# Fitting a nanobody to a DUF3783 domain-containing protein

This site on a DUF3783 domain-containing protein from Eubacteriales posed a mixed chemical problem. A strand with available backbone hydrogen bonds lay among helices that mixed nonpolar side chains with acids and bases. A binder had to cover the greasy surface without leaving charged groups stripped of water and unpaired.

Target sequence: METVLLYQIKGTKTAVLLKPVLLKLGIRVRIVEPEQYLQSIGFLAGNKAFAESPEAYDGAGFDEPMMVMAGFSERKLDLFLTEMRRKKVPPIALKAIVTTQNQAWNSLQLYRELKEEHEKMKSYRK

Starting nanobody: QVQLQESGGGLVQAGGSLRLSCAASGRISKLYGPGWYRQAPGKERELVATITLFGRTKYADSVRGRFTIARDNAKNTVYLQMNSLNPEDTAVYYCNAGVITGFAVSDYDYWGQGTQVTVSS

The two are predicted to dock like this:
């Protein structure tokens, strides 16, 4: 089942507009709180092969919105992104697809890798 | 770095045809929601055509039946075939898309620099 992990999005216009899109498409949602940032992405996404970590995170974390998409087919991903645009959901700069490799990462590692990749993706924008 | 580059514009007589191309470069694995937009002098940019990954298309009413959007996923390239051109089609044409590089997914905020299409009577 498709699952979206959402970070640092509470109280935003994005959260308000994103909810109907997720409901329409039958996409499961998990809000990830800072205490869970040391959990593997696989565990957070509901992959039973990944065990829950006993350690809670108590550090600073990060303060940017991030969205992580797990279990999406190419068809469902295209549909979701298109519907977000159609419904004028504000952009979420940091978006990631869960892969075999990154599902073993925790949220802090994913954030750092995604931020780095996002900087590489910056190009001509108008 | 990720870039979108338009080509294929130029000057053409009314009734003629042009084929625009939008090529993606850099570390792009896939384009999402690519489309063509145009902006005539003194007007706002308007949607011309879009195409989904699975080939569903949408066209502005003013170009329906005359323009055809297509994509080549292997080349990360999107095309706009423009037939039966008239002076009202004169504009700068831009491509726009979201991109995926590895596990990272962008917004629909990647734009090309534009290519001029001029249709003379």
């Amino acid at each position: 089942m498709e699952t979206v992990l959402l970070y640092q999005i509470k109280g935003t216009k994005t959260a308000v507009l994103l909810k109907p899109v997720l409901l329409k498409l039958g996409i499961r949602v998990r809000i990830v709180e800072p205490e869970q940032y040391l959990q593997s992405i696989g565990f957070l996404a509901g992959n039973k092969a990944f065990a829950e970590s006993p350690e809670a995170y108590d550090g600073a974390g990060f303060d940017e919105p991030m969205m992580v998409m797990a279990g999406f087919s190419e068809r469902k991903l295209d549909l979701f992104l298109t519907e977000m645009r159609r419904k004028k959901v504000p952009p979420i700069a940091l978006k990631a697809i869960v892969t075999t490799q990154n599902q073993a990462w925790n949220s802090l590692q994913l954030y750092r890798e995604l931020k780095e990749e996002h900087e590489k993706m910056k190009s001509y924008r108008k | 770095q990720v870039q979108l580059q338009e080509s294929g514009g130029g000057l053409v007589q009314a009734g003629g045809s042009l084929r625009l191309s939008c090529a993606a470069s850099g570390r792009i694995s896939k384009l999402y929601g690519p489309g063509w937009y145009r902006q005539a002098p003194g007007k706002e940019r308007e949607l011309v055509a879009t195409i989904t990954l699975f080939g569903r298309t949408k066209y502005a009413d003013s170009v329906r039946g005359r323009f055809t959007i297509a994509r080549d996923n292997a080349k990360n390239t999107v095309y706009l075939q423009m037939n039966s051109l008239n002076p009202e089609d004169t504009a700068v044409y831009y491509c726009n898309a979201g991109v995926i590089t590895g596990f990272a997914v962008s917004d629909y905020d990647y734009w090309g620099q534009g290519t001029q299409v001029t249709v003379s009577s």

Numbering runs sequentially along each chain rather than by an antibody scheme. All structures and binding outcomes came from a model's prediction of each variant's interface, with nothing measured.

## 1. Y108I

Tyr108 in the binder's CDR3 lay against target Leu81 and Arg85. Changing it to isoleucine left predicted binding about the same, and the starting design remained the baseline. Ile108 touched only Arg85, suggesting that the ring's contact with Leu81 was dispensable.

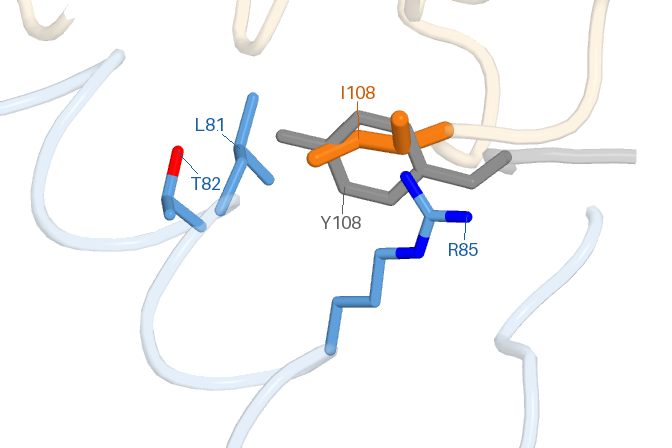
Y108I beside target Leu81, Thr82 and Arg85, with the old side chain gray, the new one orange and target residues blue. The close-ups each come from a single predicted structure, whose polar contacts are dashed; the text follows the consensus of the predictions, so the two can differ.

## 2. Y32R

Arginine replaced CDR1's Tyr32, which rested on target Leu77, Asp78 and Leu81. Predicted binding weakened, so tyrosine stayed. Arg32 gave up that packing and sat near target Arg85, which lost its hydrogen bond from binder Asn96. Charge repulsion probably compounded the loss of nonpolar contact.

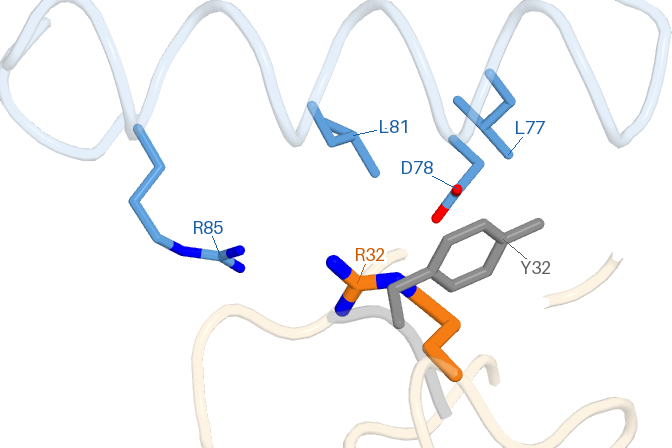
Y32R with target Leu77, Asp78, Leu81 and Arg85.

## 3. F103N

Phe103 in CDR3 nestled among target Ala96, Trp105, Leu110, Glu113 and Leu114, pairing its backbone with Ile97. The asparagine variant had weaker predicted binding and was dropped. Asn103 kept the pairing and hydrogen-bonded to target Asn102 and Glu117, but reached neither leucine. The polar bonds apparently could not make up for a poorly filled hydrophobic pocket.

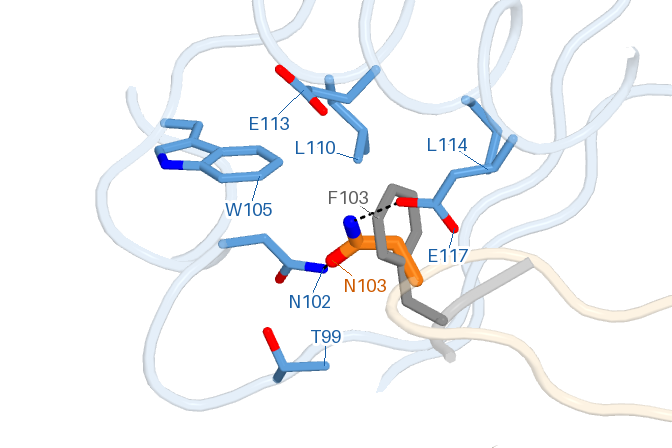
F103N among target Asn102, Trp105, Leu110, Leu114 and Glu117.

## 4. F54I

In CDR2, Phe54 leaned on target Glu74 and Arg75. With isoleucine there, predicted binding was stronger, and this variant became the baseline. Ile54 touched only Arg75, while binder Thr52 gained a hydrogen bond to target Asp78. The smaller side chain may have let the loop settle better against this charged helix.

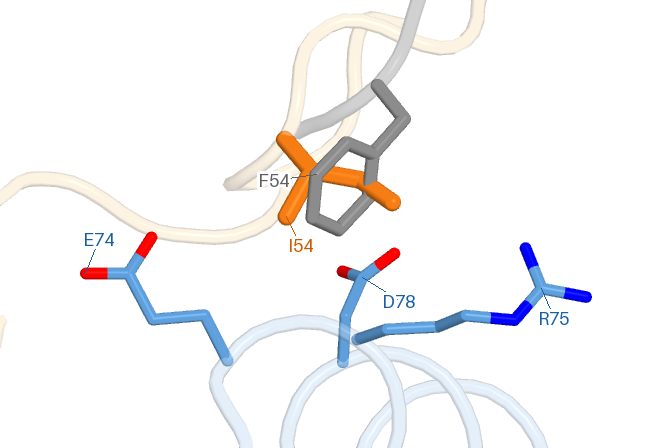
F54I next to target Glu74, Arg75 and Asp78.

## 5. F103L

This change put leucine in place of binder Phe103, in the pocket lined by target Trp105, Leu110 and Leu114. The result was weaker predicted binding, and phenylalanine was retained. Leu103 held the backbone pairing and still met Leu114, but lost Trp105 and Leu110. Hydrophobicity alone seemed insufficient without the ring's reach and flat face.

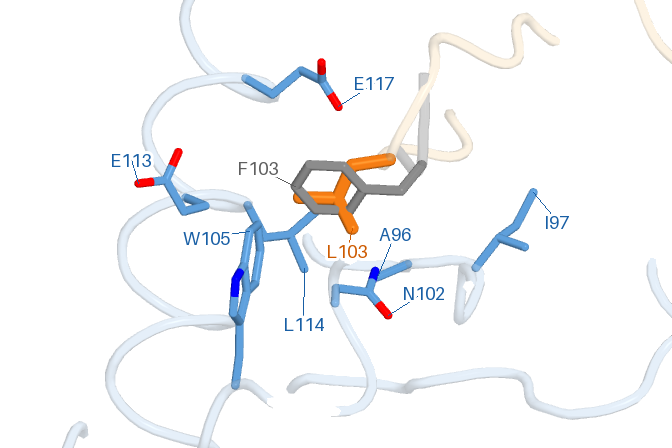
F103L with target Ala96, Ile97, Trp105, Glu113 and Leu114.

## 6. R27S

Arg27 in CDR1 formed a salt bridge with target Glu117 while lying close to target Lys120. Serine made no appreciable difference to predicted binding, so the baseline stood. Ser27 had no lasting contact with the target, and removing an attraction together with a repulsion may have roughly cancelled out.

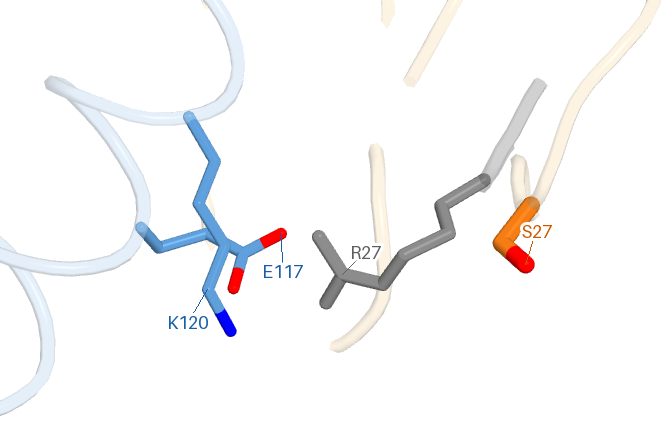
R27S near target Glu117 and Lys120.

## 7. F103E, S106F and Y110K

Three CDR3 residues changed together. Phe103 had filled the pocket, Ser106 had grazed target Lys95 and Met121, and Tyr110 had contacted target Met121 and Arg125. Predicted binding was far weaker, and the variant was discarded. The model could not place it with confidence. A carboxylate facing the nonpolar pocket was a plausible cause, though the changes were not separated.

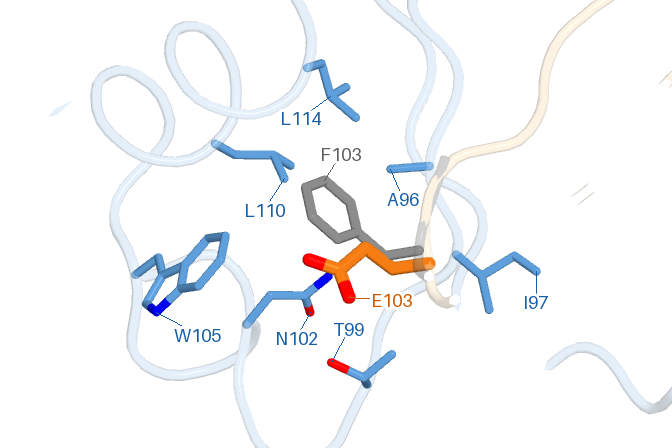
F103E with target Ala96, Ile97, Trp105, Leu110 and Leu114.

## 8. Y110R

Binder Tyr110 lay against target Met121 and Arg125 and hydrogen-bonded to the Met121 backbone. Arginine gave weaker predicted binding and was not kept. It preserved the hydrogen bond but neither packing contact, which suggested that the ring contributed useful surface.

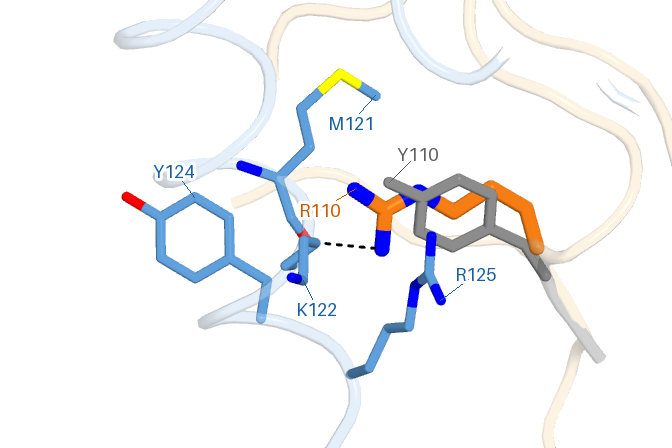
Y110R beside target Met121, Lys122, Tyr124 and Arg125.

## 9. D107W

Asp107 in CDR3 touched target Pro91 and made a salt bridge with target Lys95. When it became tryptophan, predicted binding weakened, leaving the baseline unchanged. Trp107 reached target Met84 as well as Pro91, but the added nonpolar contact probably did not repay the lost charge pairing.

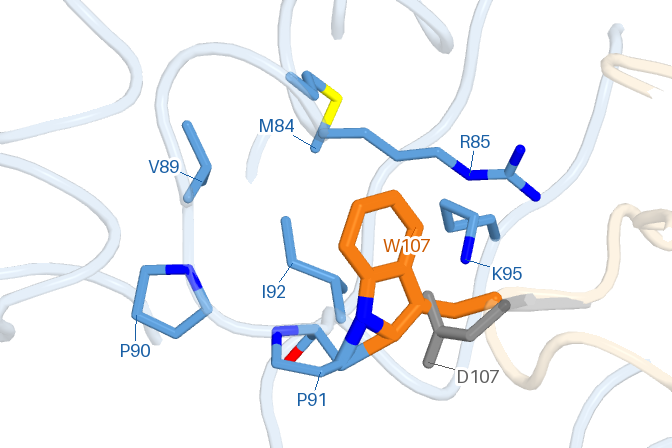
D107W among target Met84, Pro91, Ile92 and Lys95.

## 10. S29D

Ser29 in CDR1, which had no consistent contact with the target, became aspartate. Predicted binding strengthened, and S29D joined F54I in the baseline. Asp29 found no partner on the target either, so its own contacts did not explain the gain. Elsewhere, binder Gln1 and Arg27 made new contacts with target Lys120, and binder Val99 with Met121, while contacts to target Arg125 disappeared.

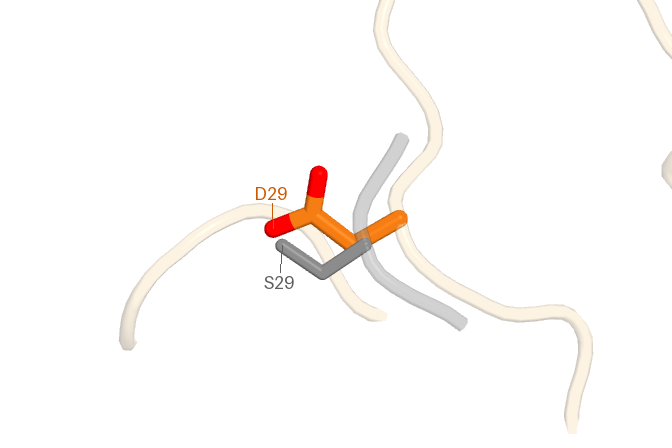
S29D, with no target residue near enough to be drawn.

## 11. F103Y, V105D and S106F

Alongside the pocket-filling Phe103, binder Val105 contacted target Met69, Leu81, Lys95 and Ile97. Both it and binder Ser106 hydrogen-bonded to Lys95 through their backbones. Replacing all three made predicted binding far weaker, and none of the changes was kept. No reliable pose emerged. Burying aspartate in valine's nonpolar niche would probably be costly, but the other changes could have contributed.

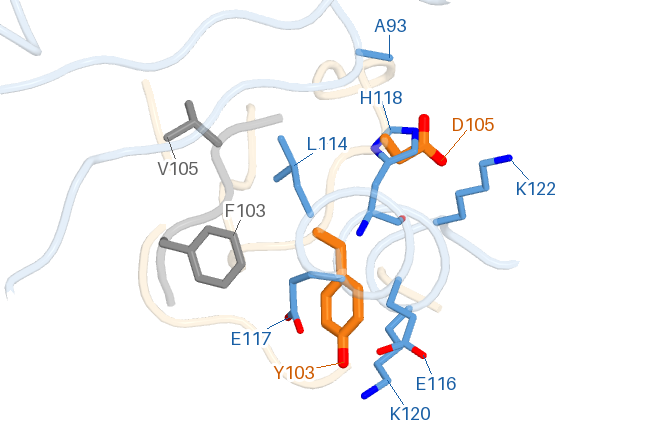
F103Y and V105D, laid onto the baseline's pose, with target Ala93, Leu114, Glu117 and His118.

## 12. L53K

Lysine replaced CDR2's Leu53, which rested against target Asp78 and bonded to it through the backbone. Predicted binding fell sharply, so leucine stayed. Lys53 formed a salt bridge with target Glu74, but both it and binder Thr52 lost hold of Asp78. That new ion pair was apparently a poor trade for the arrangement around Asp78.

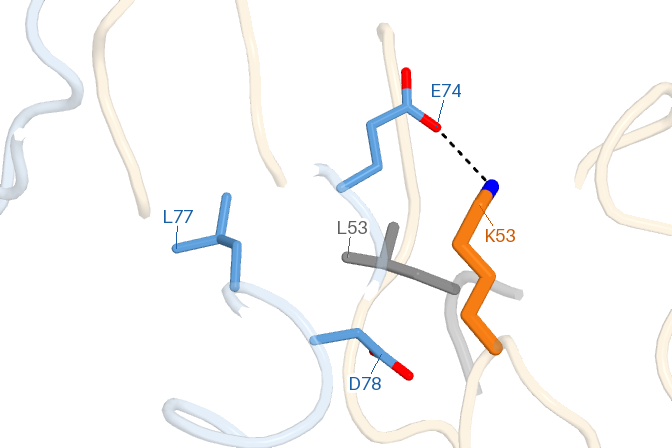
L53K with target Glu74, Leu77 and Asp78.

## 13. D107M

In this baseline, binder Asp107 hydrogen-bonded to the backbone of target Ile92, besides contacting Pro91 and Lys95. The methionine variant was predicted to bind far more weakly and was set aside. Met107 exchanged all three contacts for target Leu81. As with tryptophan, a largely nonpolar side chain seemed unable to replace the carboxylate's polar interactions.

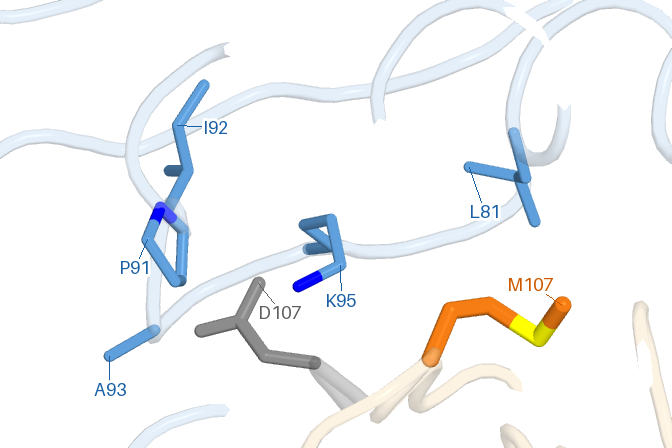
D107M near target Leu81, Pro91, Ile92 and Lys95.

## 14. S106N

Binder Ser106 made a backbone hydrogen bond to target Lys95. Asparagine weakened predicted binding, and the baseline held. Asn106 touched target Met121 but lost the Lys95 bond, and binder Gln1, Tyr37 and Thr52 lost hydrogen bonds too. The larger side chain may have nudged the whole nanobody.

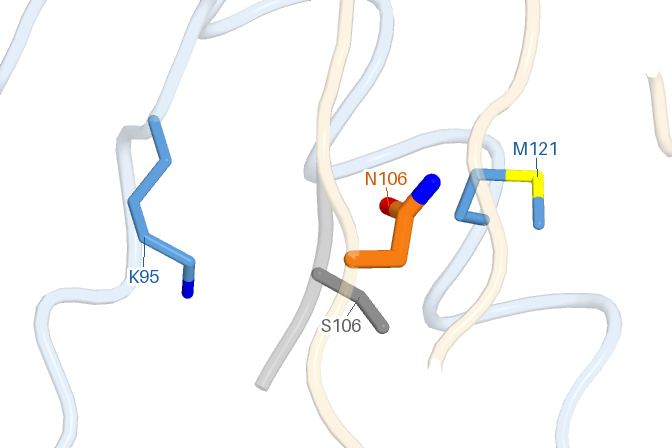
S106N with target Lys95 and Met121.

## 15. Y32W, L53M and D107F

This variant altered all three CDRs, where Tyr32 had touched target Leu81, Leu53 had held target Asp78, and Asp107 had engaged target Pro91, Ile92 and Lys95. Much weaker predicted binding ruled it out. All three new side chains found packing, but Phe107 lacked aspartate's polar bonds, and binder Tyr37 and Thr52 lost theirs. That fitted the earlier results at position 107 without isolating the cause.

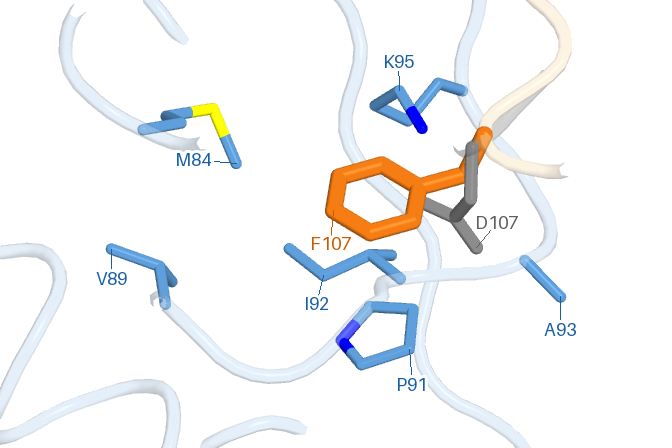
D107F among target Met84, Pro91, Ile92 and Lys95.

## 16. I28V, G33L and P34A

Of these CDR1 residues, Gly33 only brushed target Arg85, while Ile28 and Pro34 had no stable target contact. Together the changes produced stronger predicted binding and were carried forward. Leu33 lay across target Leu81, Thr82 and Arg85, and binder Leu53 gained contact with target Glu74. Fuller coverage of the helix was a plausible reason, although Val28 and Ala34, still off the interface, might have helped by reshaping the loop.

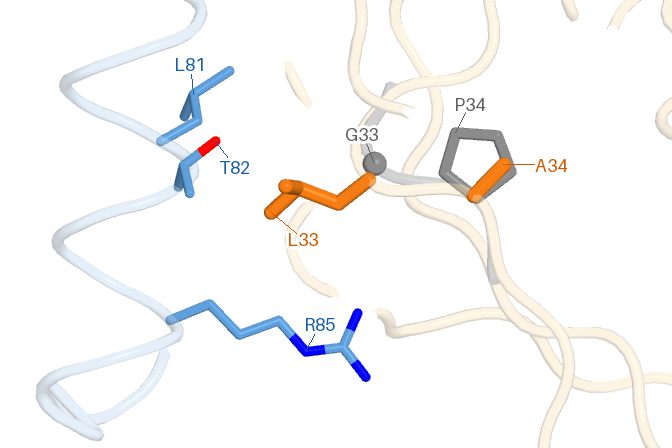
G33L and P34A beside target Leu81, Thr82 and Arg85.

## What this target wants from a binder

The best design was variant 16, combining I28V, S29D, G33L, P34A and F54I. Its predicted binding was far stronger than the starting nanobody's, with a confidently modelled interface.

Final sequence: QVQLQESGGGLVQAGGSLRLSCAASGRVDKLYLAGWYRQAPGKERELVATITLIGRTKYADSVRGRFTIARDNAKNTVYLQMNSLNPEDTAVYYCNAGVITGFAVSDYDYWGQGTQVTVSS

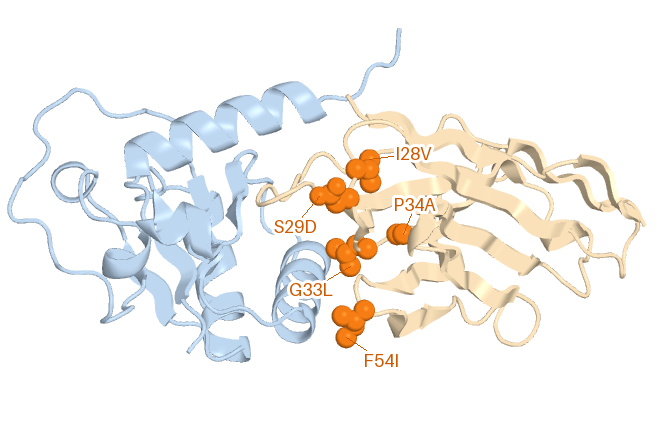
The final complex, with the target pale blue, the binder pale orange and side chains that differ from the start as orange spheres.

The predictions favored a CDR3 that paired its backbone with target Lys95 and Ile97, with binder Phe103 filling the hydrophobic pocket and Val105, never changed alone, covering the neighboring nonpolar patch. They also preferred a small serine at binder position 106, tyrosine at 110 and aspartate at 107. In the final model, that aspartate kept its hydrogen bond to target Ile92 but not its salt bridge.

Against the target helix from Glu74 to Arg85, the predictions favored uncharged packing by binder Tyr32, Leu53, Ile54 and probably Leu33, with hydrogen bonds to target Asp78 and Arg85 intact. Binder positions 27 and 108 each tolerated the one replacement tried.

The predictions argued against positive charge at binder positions 32, 53 and 110, losing the ring at 103, and large nonpolar groups at 107. Even on this charged surface, they favored preserving the packing and existing hydrogen bonds over trading them for a new polar contact.